The target is an IDEAL domain-containing protein from Macrococcus: MQQLNQNGLEMFIGNLNNLYIELLIEDAMRENQKREYQQLIEESLLNHNEQDFLLYTTALKKLEAI

We start from this antibody Fv, its heavy chain (HC) and light chain (LC) each numbered sequentially: VH: EVQLQQSGTVLARPGTSVKMSCKASGYIFTSYPIHWVKQRPGQGLEWIGSINPSNGNTNYKQKFKGKAKLTAVTSASTAYMEVNSLTNEDSAVYYCTRETFLMQFAYWGQGTLVTVSA VL: DIQMTQTTSSLSASLGDRVTIGCRASQDILKFLNWYQQKPDGAVRLLIYYASYLQSGVPSRFSGSGSGTHFSLTISNLEQEDIGTYFCHQYLSDPPTFGSGTKLEIK

Here is the predicted structure of the unmutated complex.
Amino acid sequence: MQQLNQNGLEMFIGNLNNLYIELLIEDAMRENQKREYQQLIEESLLNHNEQDFLLYTTALKKLEAI
Amino acid sequence: EVQLQQSGTVLARPGTSVKMSCKASGYIFTSYPIHWVKQRPGQGLEWIGSINPSNGNTNYKQKFKGKAKLTAVTSASTAYMEVNSLTNEDSAVYYCTRETFLMQFAYWGQGTLVTVSA
Amino acid sequence: DIQMTQTTSSLSASLGDRVTIGCRASQDILKFLNWYQQKPDGAVRLLIYYASYLQSGVPSRFSGSGSGTHFSLTISNLEQEDIGTYFCHQYLSDPPTFGSGTKLEIK
């Protein structure tokens, strides 16, 4: 069985770090967009705008699909 | 660095099948879906479907259900697409691409050219 | 399905120009729109996501704007390497769909 050499270990650690950073950025973006649509949904309810409500709800559901 | 390396050009006869590959490197393969996109010569891009490598779940555009089959082998970090019952309409370049966030296709393979001729 | 229309199929411009490429959706897609560049050799890269965010590694001379049904990609200070075909892409409604493309040539 081949042993993981030092270059292989460095690449594996690098991939984990890149994934961690990528996931943090993606999570922040997702949460920011979700807040925007949550606010827009509330505004559409206050304004009785059914078309906007359905549209913004569709967007929020898209963002909540993890 | 994220890379998607696709298999080479295919020359095929009508009525046969082709299976092409997309080997991923530079990231954790099971963390992101792989999508497939078709481009006929001189035409735009058409989404075929996607596969989640962590569980094998697939989604297809309706016209490709039963026509294309998406699979993934996680131990090889490779996604596959099989296109059956080939006709001239299947002659195209086929791309694999990895989303970053909600179908933001940040990473693309180089494409696989499939030519179907009698 | 949502149709994405790029009325201009081909565009010719000079080095250093400001170029704007348009894209229209058949229904409201909010800001769920990306822009891609396809080089003459077939290589594709993401330029703009969520209508206006610049992808990492893409030069800042690229910018995107719009929401709802009308969107624009702007290239300031056109360079030789910008030759290619530009596609918009909506991802709010399944199936995701692409525009037919705008081919950019340098005169």

Every structure and binding effect here is a computed prediction, not an experimental finding.

## Mutant 1: LC Tyr49 and Ser93

We begin with histidine in place of LC framework Tyr49 and lysine in place of LC Ser93 in CDR-L3. The pair outperforms the start in silico and becomes the reference, the best design so far, on which we build. LC 49 gives up packing against target Met29, LC Lys93 grazes target Thr58, and HC Ser31 gains contact with target Leu19. None of this clearly explains the gain.

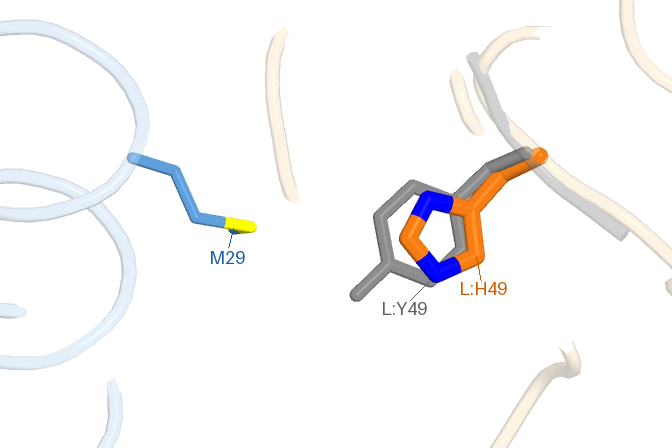
Histidine (orange) in place of LC Tyr49 (gray), with target Met29 (blue). Only one of the repeated predictions is pictured each time, with dashes for its possible hydrogen bonds; the text goes by what most predictions agree on, which may be fewer bonds.

## Mutant 2: HC Ile28 and Asn57

Next come proline in place of HC Ile28 in CDR-H1 and lysine in place of HC Asn57 in CDR-H2. Predicted binding is far weaker. The isoleucine rests against target Asn15, Leu16 and Leu19; proline holds none of them, and HC Tyr32 also loses target Glu22. HC 57 has no lasting contact either way, so I suspect the proline, though it isn't tested alone.

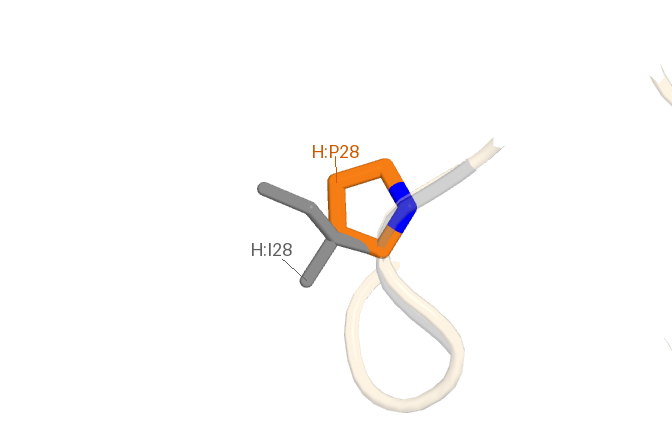
Proline in place of HC Ile28, with the old binder overlaid on the new pose.

## Mutant 3: HC Tyr32

Now take arginine in place of HC Tyr32, in CDR-H1. This mutant is predicted to bind more tightly and becomes the reference. Tyrosine lies against target Leu19 and Glu22, hydrogen-bonding to the latter. Arginine forms salt bridges with target Glu22 and Glu26. These acids sit one helical turn apart, which plausibly suits a long, positive side chain.

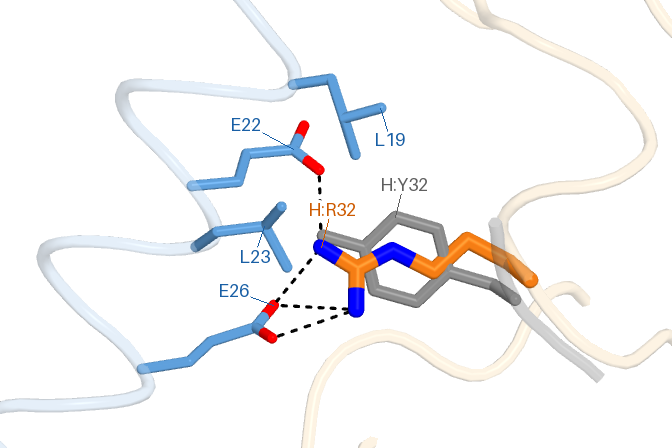
Arginine in place of HC Tyr32, with target Leu19, Glu22, Leu23 and Glu26.

## Mutant 4: LC Phe32

Isoleucine in place of LC Phe32, in CDR-L1, is expected to hurt badly. The ring nestles against target Tyr37, Ala59 and Lys62, whereas isoleucine only brushes the first two. Despite new contacts elsewhere, a smaller, branched hydrophobe apparently cannot stand in for the ring.

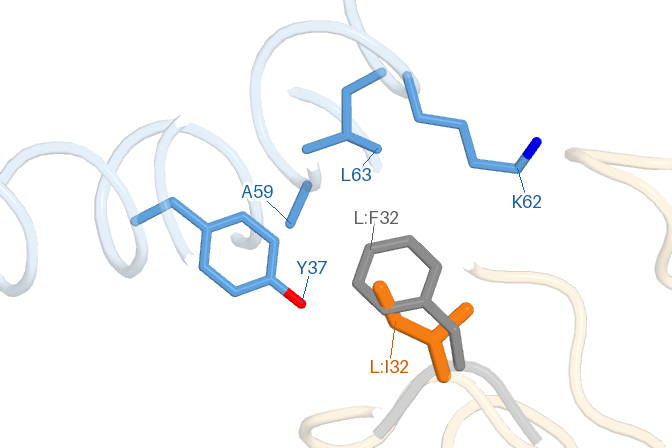
Isoleucine in place of LC Phe32, with target Tyr37, Ala59, Lys62 and Leu63.

## Mutant 5: HC Ser31

What about arginine in place of HC Ser31, in CDR-H1? It strongly underperforms in silico. Serine sits against target Leu19; arginine merely skims Leu19 and Leu23, and HC Ile28 loses target Asn15 and Leu16. A bulky, charged group probably fits poorly beside these leucines.

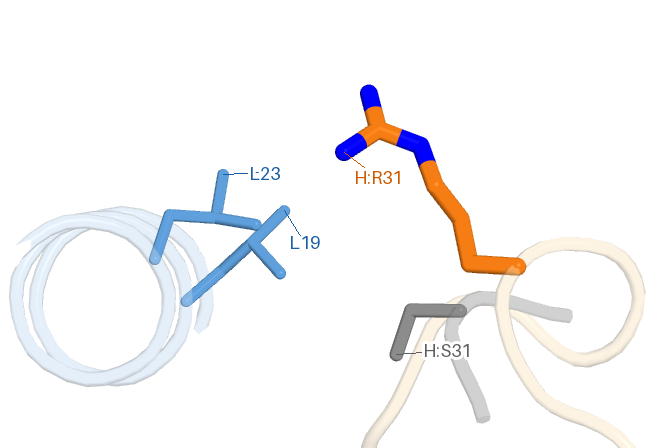
Arginine in place of HC Ser31, with target Leu19 and Leu23.

## Mutant 6: HC Phe101 and Tyr107

In CDR-H3, we have histidine in place of HC Phe101 and lysine in place of HC Tyr107. The mutant is predicted to bind much more weakly. Phenylalanine touches target Glu26, Met29, Arg30 and Ile66; the smaller, more polar histidine keeps only Glu26. Neither residue at HC 107 engages the target steadily, so lost packing is the likelier cause.

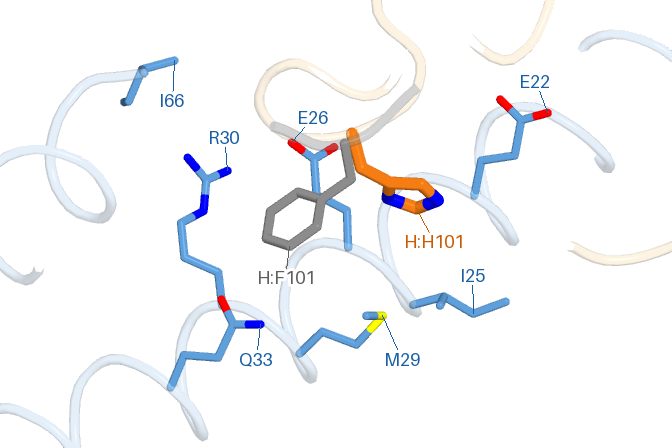
Histidine in place of HC Phe101, with target residues including Glu26, Met29, Arg30 and Ile66.

## Mutant 7: LC Tyr53

With isoleucine in place of LC Tyr53, in CDR-L2, predicted binding is essentially unchanged, and the reference stays. Neither side chain makes a lasting target contact, which may explain the indifference.

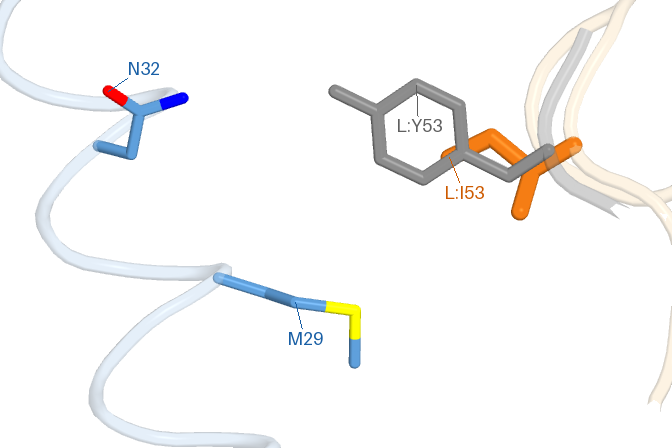
Isoleucine in place of LC Tyr53, with target Met29 and Asn32.

## Mutant 8: HC Phe101 and LC Tyr53

Here histidine in place of HC Phe101 joins isoleucine in place of LC Tyr53. Together they are expected to hurt severely. Histidine hydrogen-bonds to target Glu26 but again loses Met29, Arg30 and Ile66, while the isoleucine picks up Met29. Since the LC replacement is neutral alone, I infer that a hydrogen bond doesn't repay phenylalanine's lost packing.

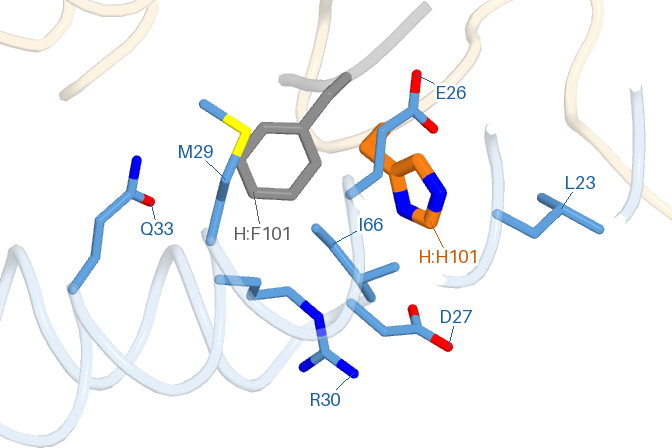
Histidine in place of HC Phe101, with target residues including Glu26, Met29 and Arg30.

## Mutant 9: HC Tyr27 and LC Tyr91

Now consider histidine in place of HC Tyr27 in CDR-H1, with tryptophan in place of LC Tyr91 in CDR-L3. This underperforms in silico. HC 27 trades a faint touch on target Asn15 for packing against Leu19, and LC 91 trades a backbone hydrogen bond to target Lys62 for packing. The antibody shifts, and HC Ile28 and Ser31 lose contacts, perhaps outweighing the new ones.

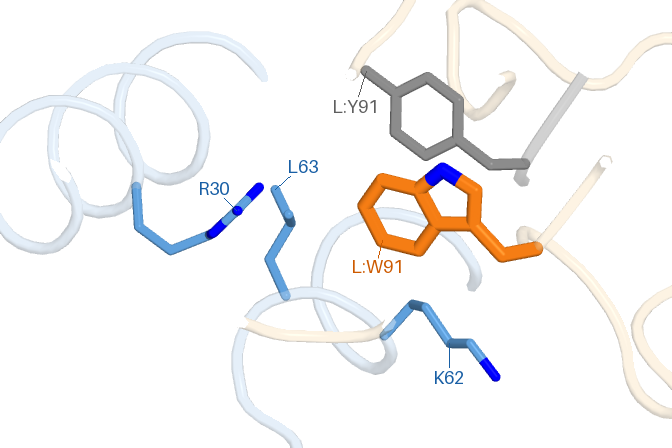
Tryptophan in place of LC Tyr91, with target Arg30, Lys62 and Leu63.

## Mutant 10: HC Gly26 and LC Tyr50

This one carries arginine in place of HC Gly26 in CDR-H1 and serine in place of LC Tyr50 in CDR-L2. Predicted binding weakens sharply. The tyrosine leans on target Gln33 and hydrogen-bonds to Tyr37; serine, presumably too short, does neither. HC 26 also loses a marginal contact with target Asn15, so both replacements could contribute.

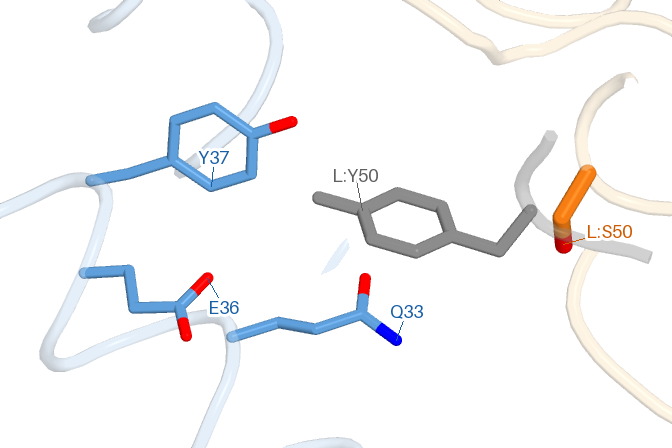
Serine in place of LC Tyr50, with target Gln33, Glu36 and Tyr37.

## Mutant 11: LC Tyr50

On its own, methionine in place of LC Tyr50 is expected to hurt greatly. The antibody can't be placed reliably, so its new contacts are unknown. Methionine lacks the ring and hydroxyl that seem to suit target Gln33 and Tyr37.

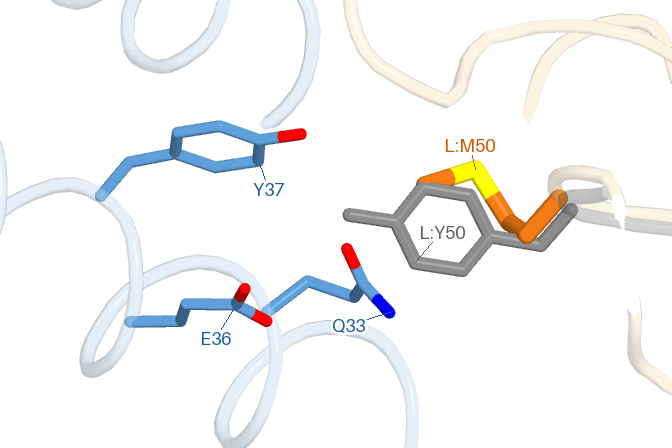
Methionine in place of LC Tyr50, with target Gln33, Glu36 and Tyr37.

## Mutant 12: LC Tyr91 and Leu92

Back in CDR-L3, phenylalanine in place of LC Tyr91 comes with glycine in place of LC Leu92. The pair underperforms heavily in silico, with no trustworthy pose. Glycine removes the side chain that meets target Thr58 and Ala59 and may loosen the loop, whose backbone bonds to target Lys62. We can't separate the two replacements.

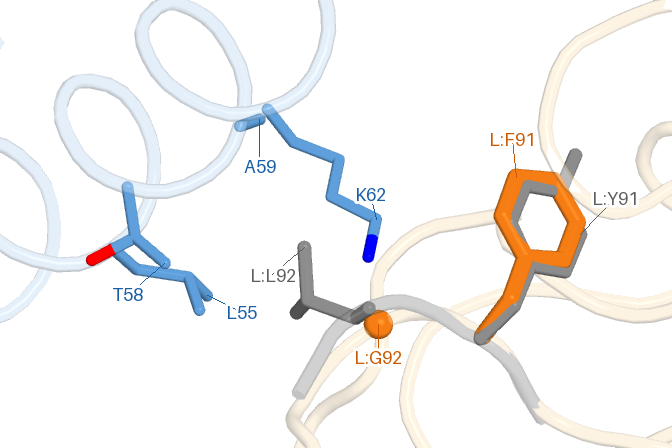
Phenylalanine and glycine in place of LC Tyr91 and Leu92, overlaid on the reference pose, with target Leu55, Thr58, Ala59 and Lys62.

## Mutant 13: HC Arg32 and LC Tyr50

With isoleucine in place of HC Arg32 and methionine in place of LC Tyr50, the antibody is predicted to bind far more weakly. Its placement is uncertain. Isoleucine cannot form salt bridges with target Glu22 and Glu26, but the methionine alone already brings a large predicted loss, so isoleucine's share is unknown.

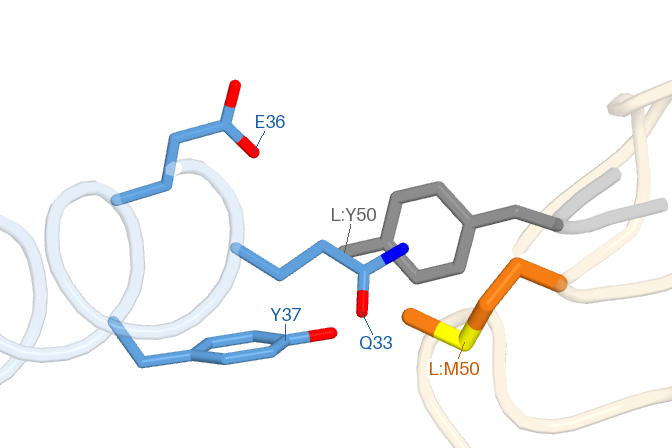
Methionine in place of LC Tyr50, beside target Gln33, Glu36 and Tyr37.

## Mutant 14: HC Tyr107 and LC Leu92

Next we have lysine in place of HC Tyr107 and phenylalanine in place of LC Leu92. The combination is expected to help, and both enter the reference. Phenylalanine keeps target Thr58 and Ala59, adds Leu55 and makes a backbone hydrogen bond to Lys62. Meanwhile, HC Leu102 loses target Leu63, and LC Asp94 its salt bridge to target Lys62. With no stable contact at HC 107, the ring's broader reach is a likely but unproven explanation.

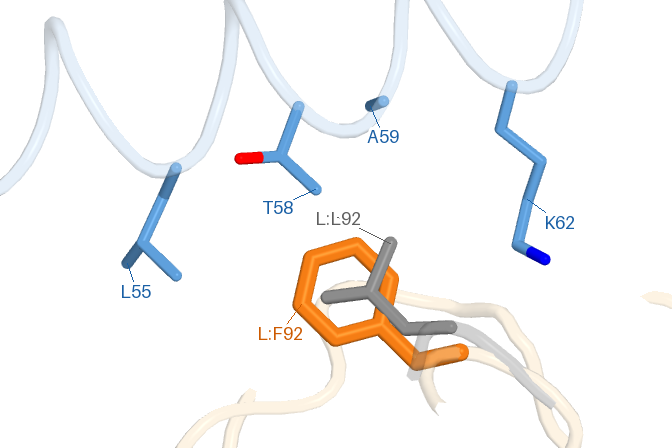
Phenylalanine in place of LC Leu92, with target Leu55, Thr58, Ala59 and Lys62.

## Mutant 15: HC Arg32 and LC Phe92

Tyrosine in place of HC Arg32 and leucine in place of LC Phe92 restore two starting residues. Predicted binding falls steeply. The pose moves, the tyrosine finds no steady partner where arginine bridged target Glu22 and Glu26, and the leucine keeps only target Thr58 and Ala59. HC Ile28 and Ser31 lose contacts too. Both reversals may matter.

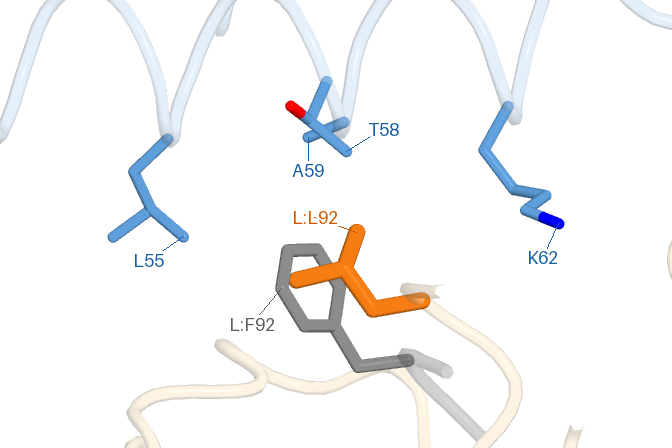
Leucine in place of LC Phe92, with target Leu55, Thr58, Ala59 and Lys62.

## Mutant 16: LC Leu30 and Tyr50

Take tyrosine in place of LC Leu30, in CDR-L1, and arginine in place of LC Tyr50. This mutant underperforms by a wide margin in silico, and no dependable pose emerges. Extra bulk might crowd the leucine's site among target Tyr37, Leu55 and Tyr56, but losing LC Tyr50's contacts could suffice.

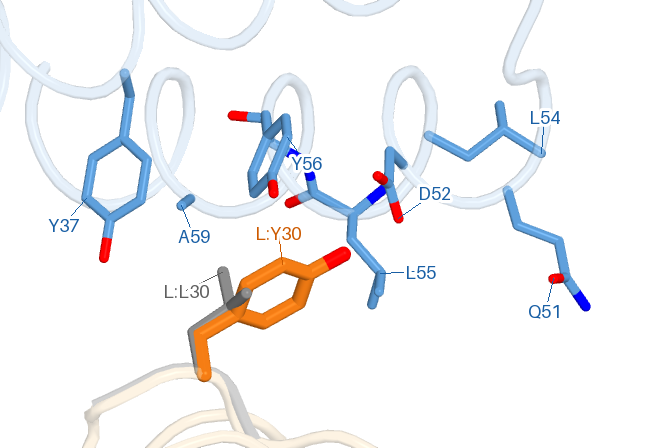
Tyrosine in place of LC Leu30, overlaid on the reference pose, with target residues including Tyr37, Leu55 and Tyr56.

## What this target wants

The best design is mutant 14, predicted to bind far more tightly than the start. It carries HC Arg32 and Lys107 with LC His49, Phe92 and Lys93: VH: EVQLQQSGTVLARPGTSVKMSCKASGYIFTSRPIHWVKQRPGQGLEWIGSINPSNGNTNYKQKFKGKAKLTAVTSASTAYMEVNSLTNEDSAVYYCTRETFLMQFAKWGQGTLVTVSA VL: DIQMTQTTSSLSASLGDRVTIGCRASQDILKFLNWYQQKPDGAVRLLIHYASYLQSGVPSRFSGSGSGTHFSLTISNLEQEDIGTYFCHQYFKDPPTFGSGTKLEIK

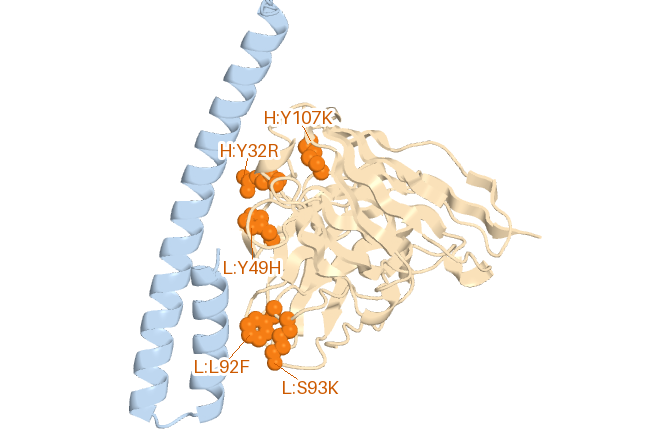
The final complex, with the target pale blue, the binder pale orange and side chains changed from the start as orange spheres.

So what do the predictions favor? Facing target Glu22 and Glu26, they favor positive charge: HC Arg32 bridges both, and HC Arg98 joins it at Glu22. Along target Asn15, Leu16 and Leu19, they prefer hydrophobic HC Ile28 and small HC Ser31. Against target Met29 and Arg30, they want the nonpolar ring of HC Phe101.

Around target Tyr37, Leu55 and Ala59, they favor hydrophobic packing from LC Leu30, Phe32 and Phe92. LC Tyr50 adds a hydrogen bond to target Tyr37, LC Lys31 pairs with target Glu36, and LC 91 and 92 make backbone hydrogen bonds to target Lys62.

They argue against arginine at HC 31 and against giving up the aromatics at HC 101, LC 32 or LC 50. More tentatively, since these appear only in pairs, they discourage proline at HC 28, tryptophan at LC 91 and glycine at LC 92.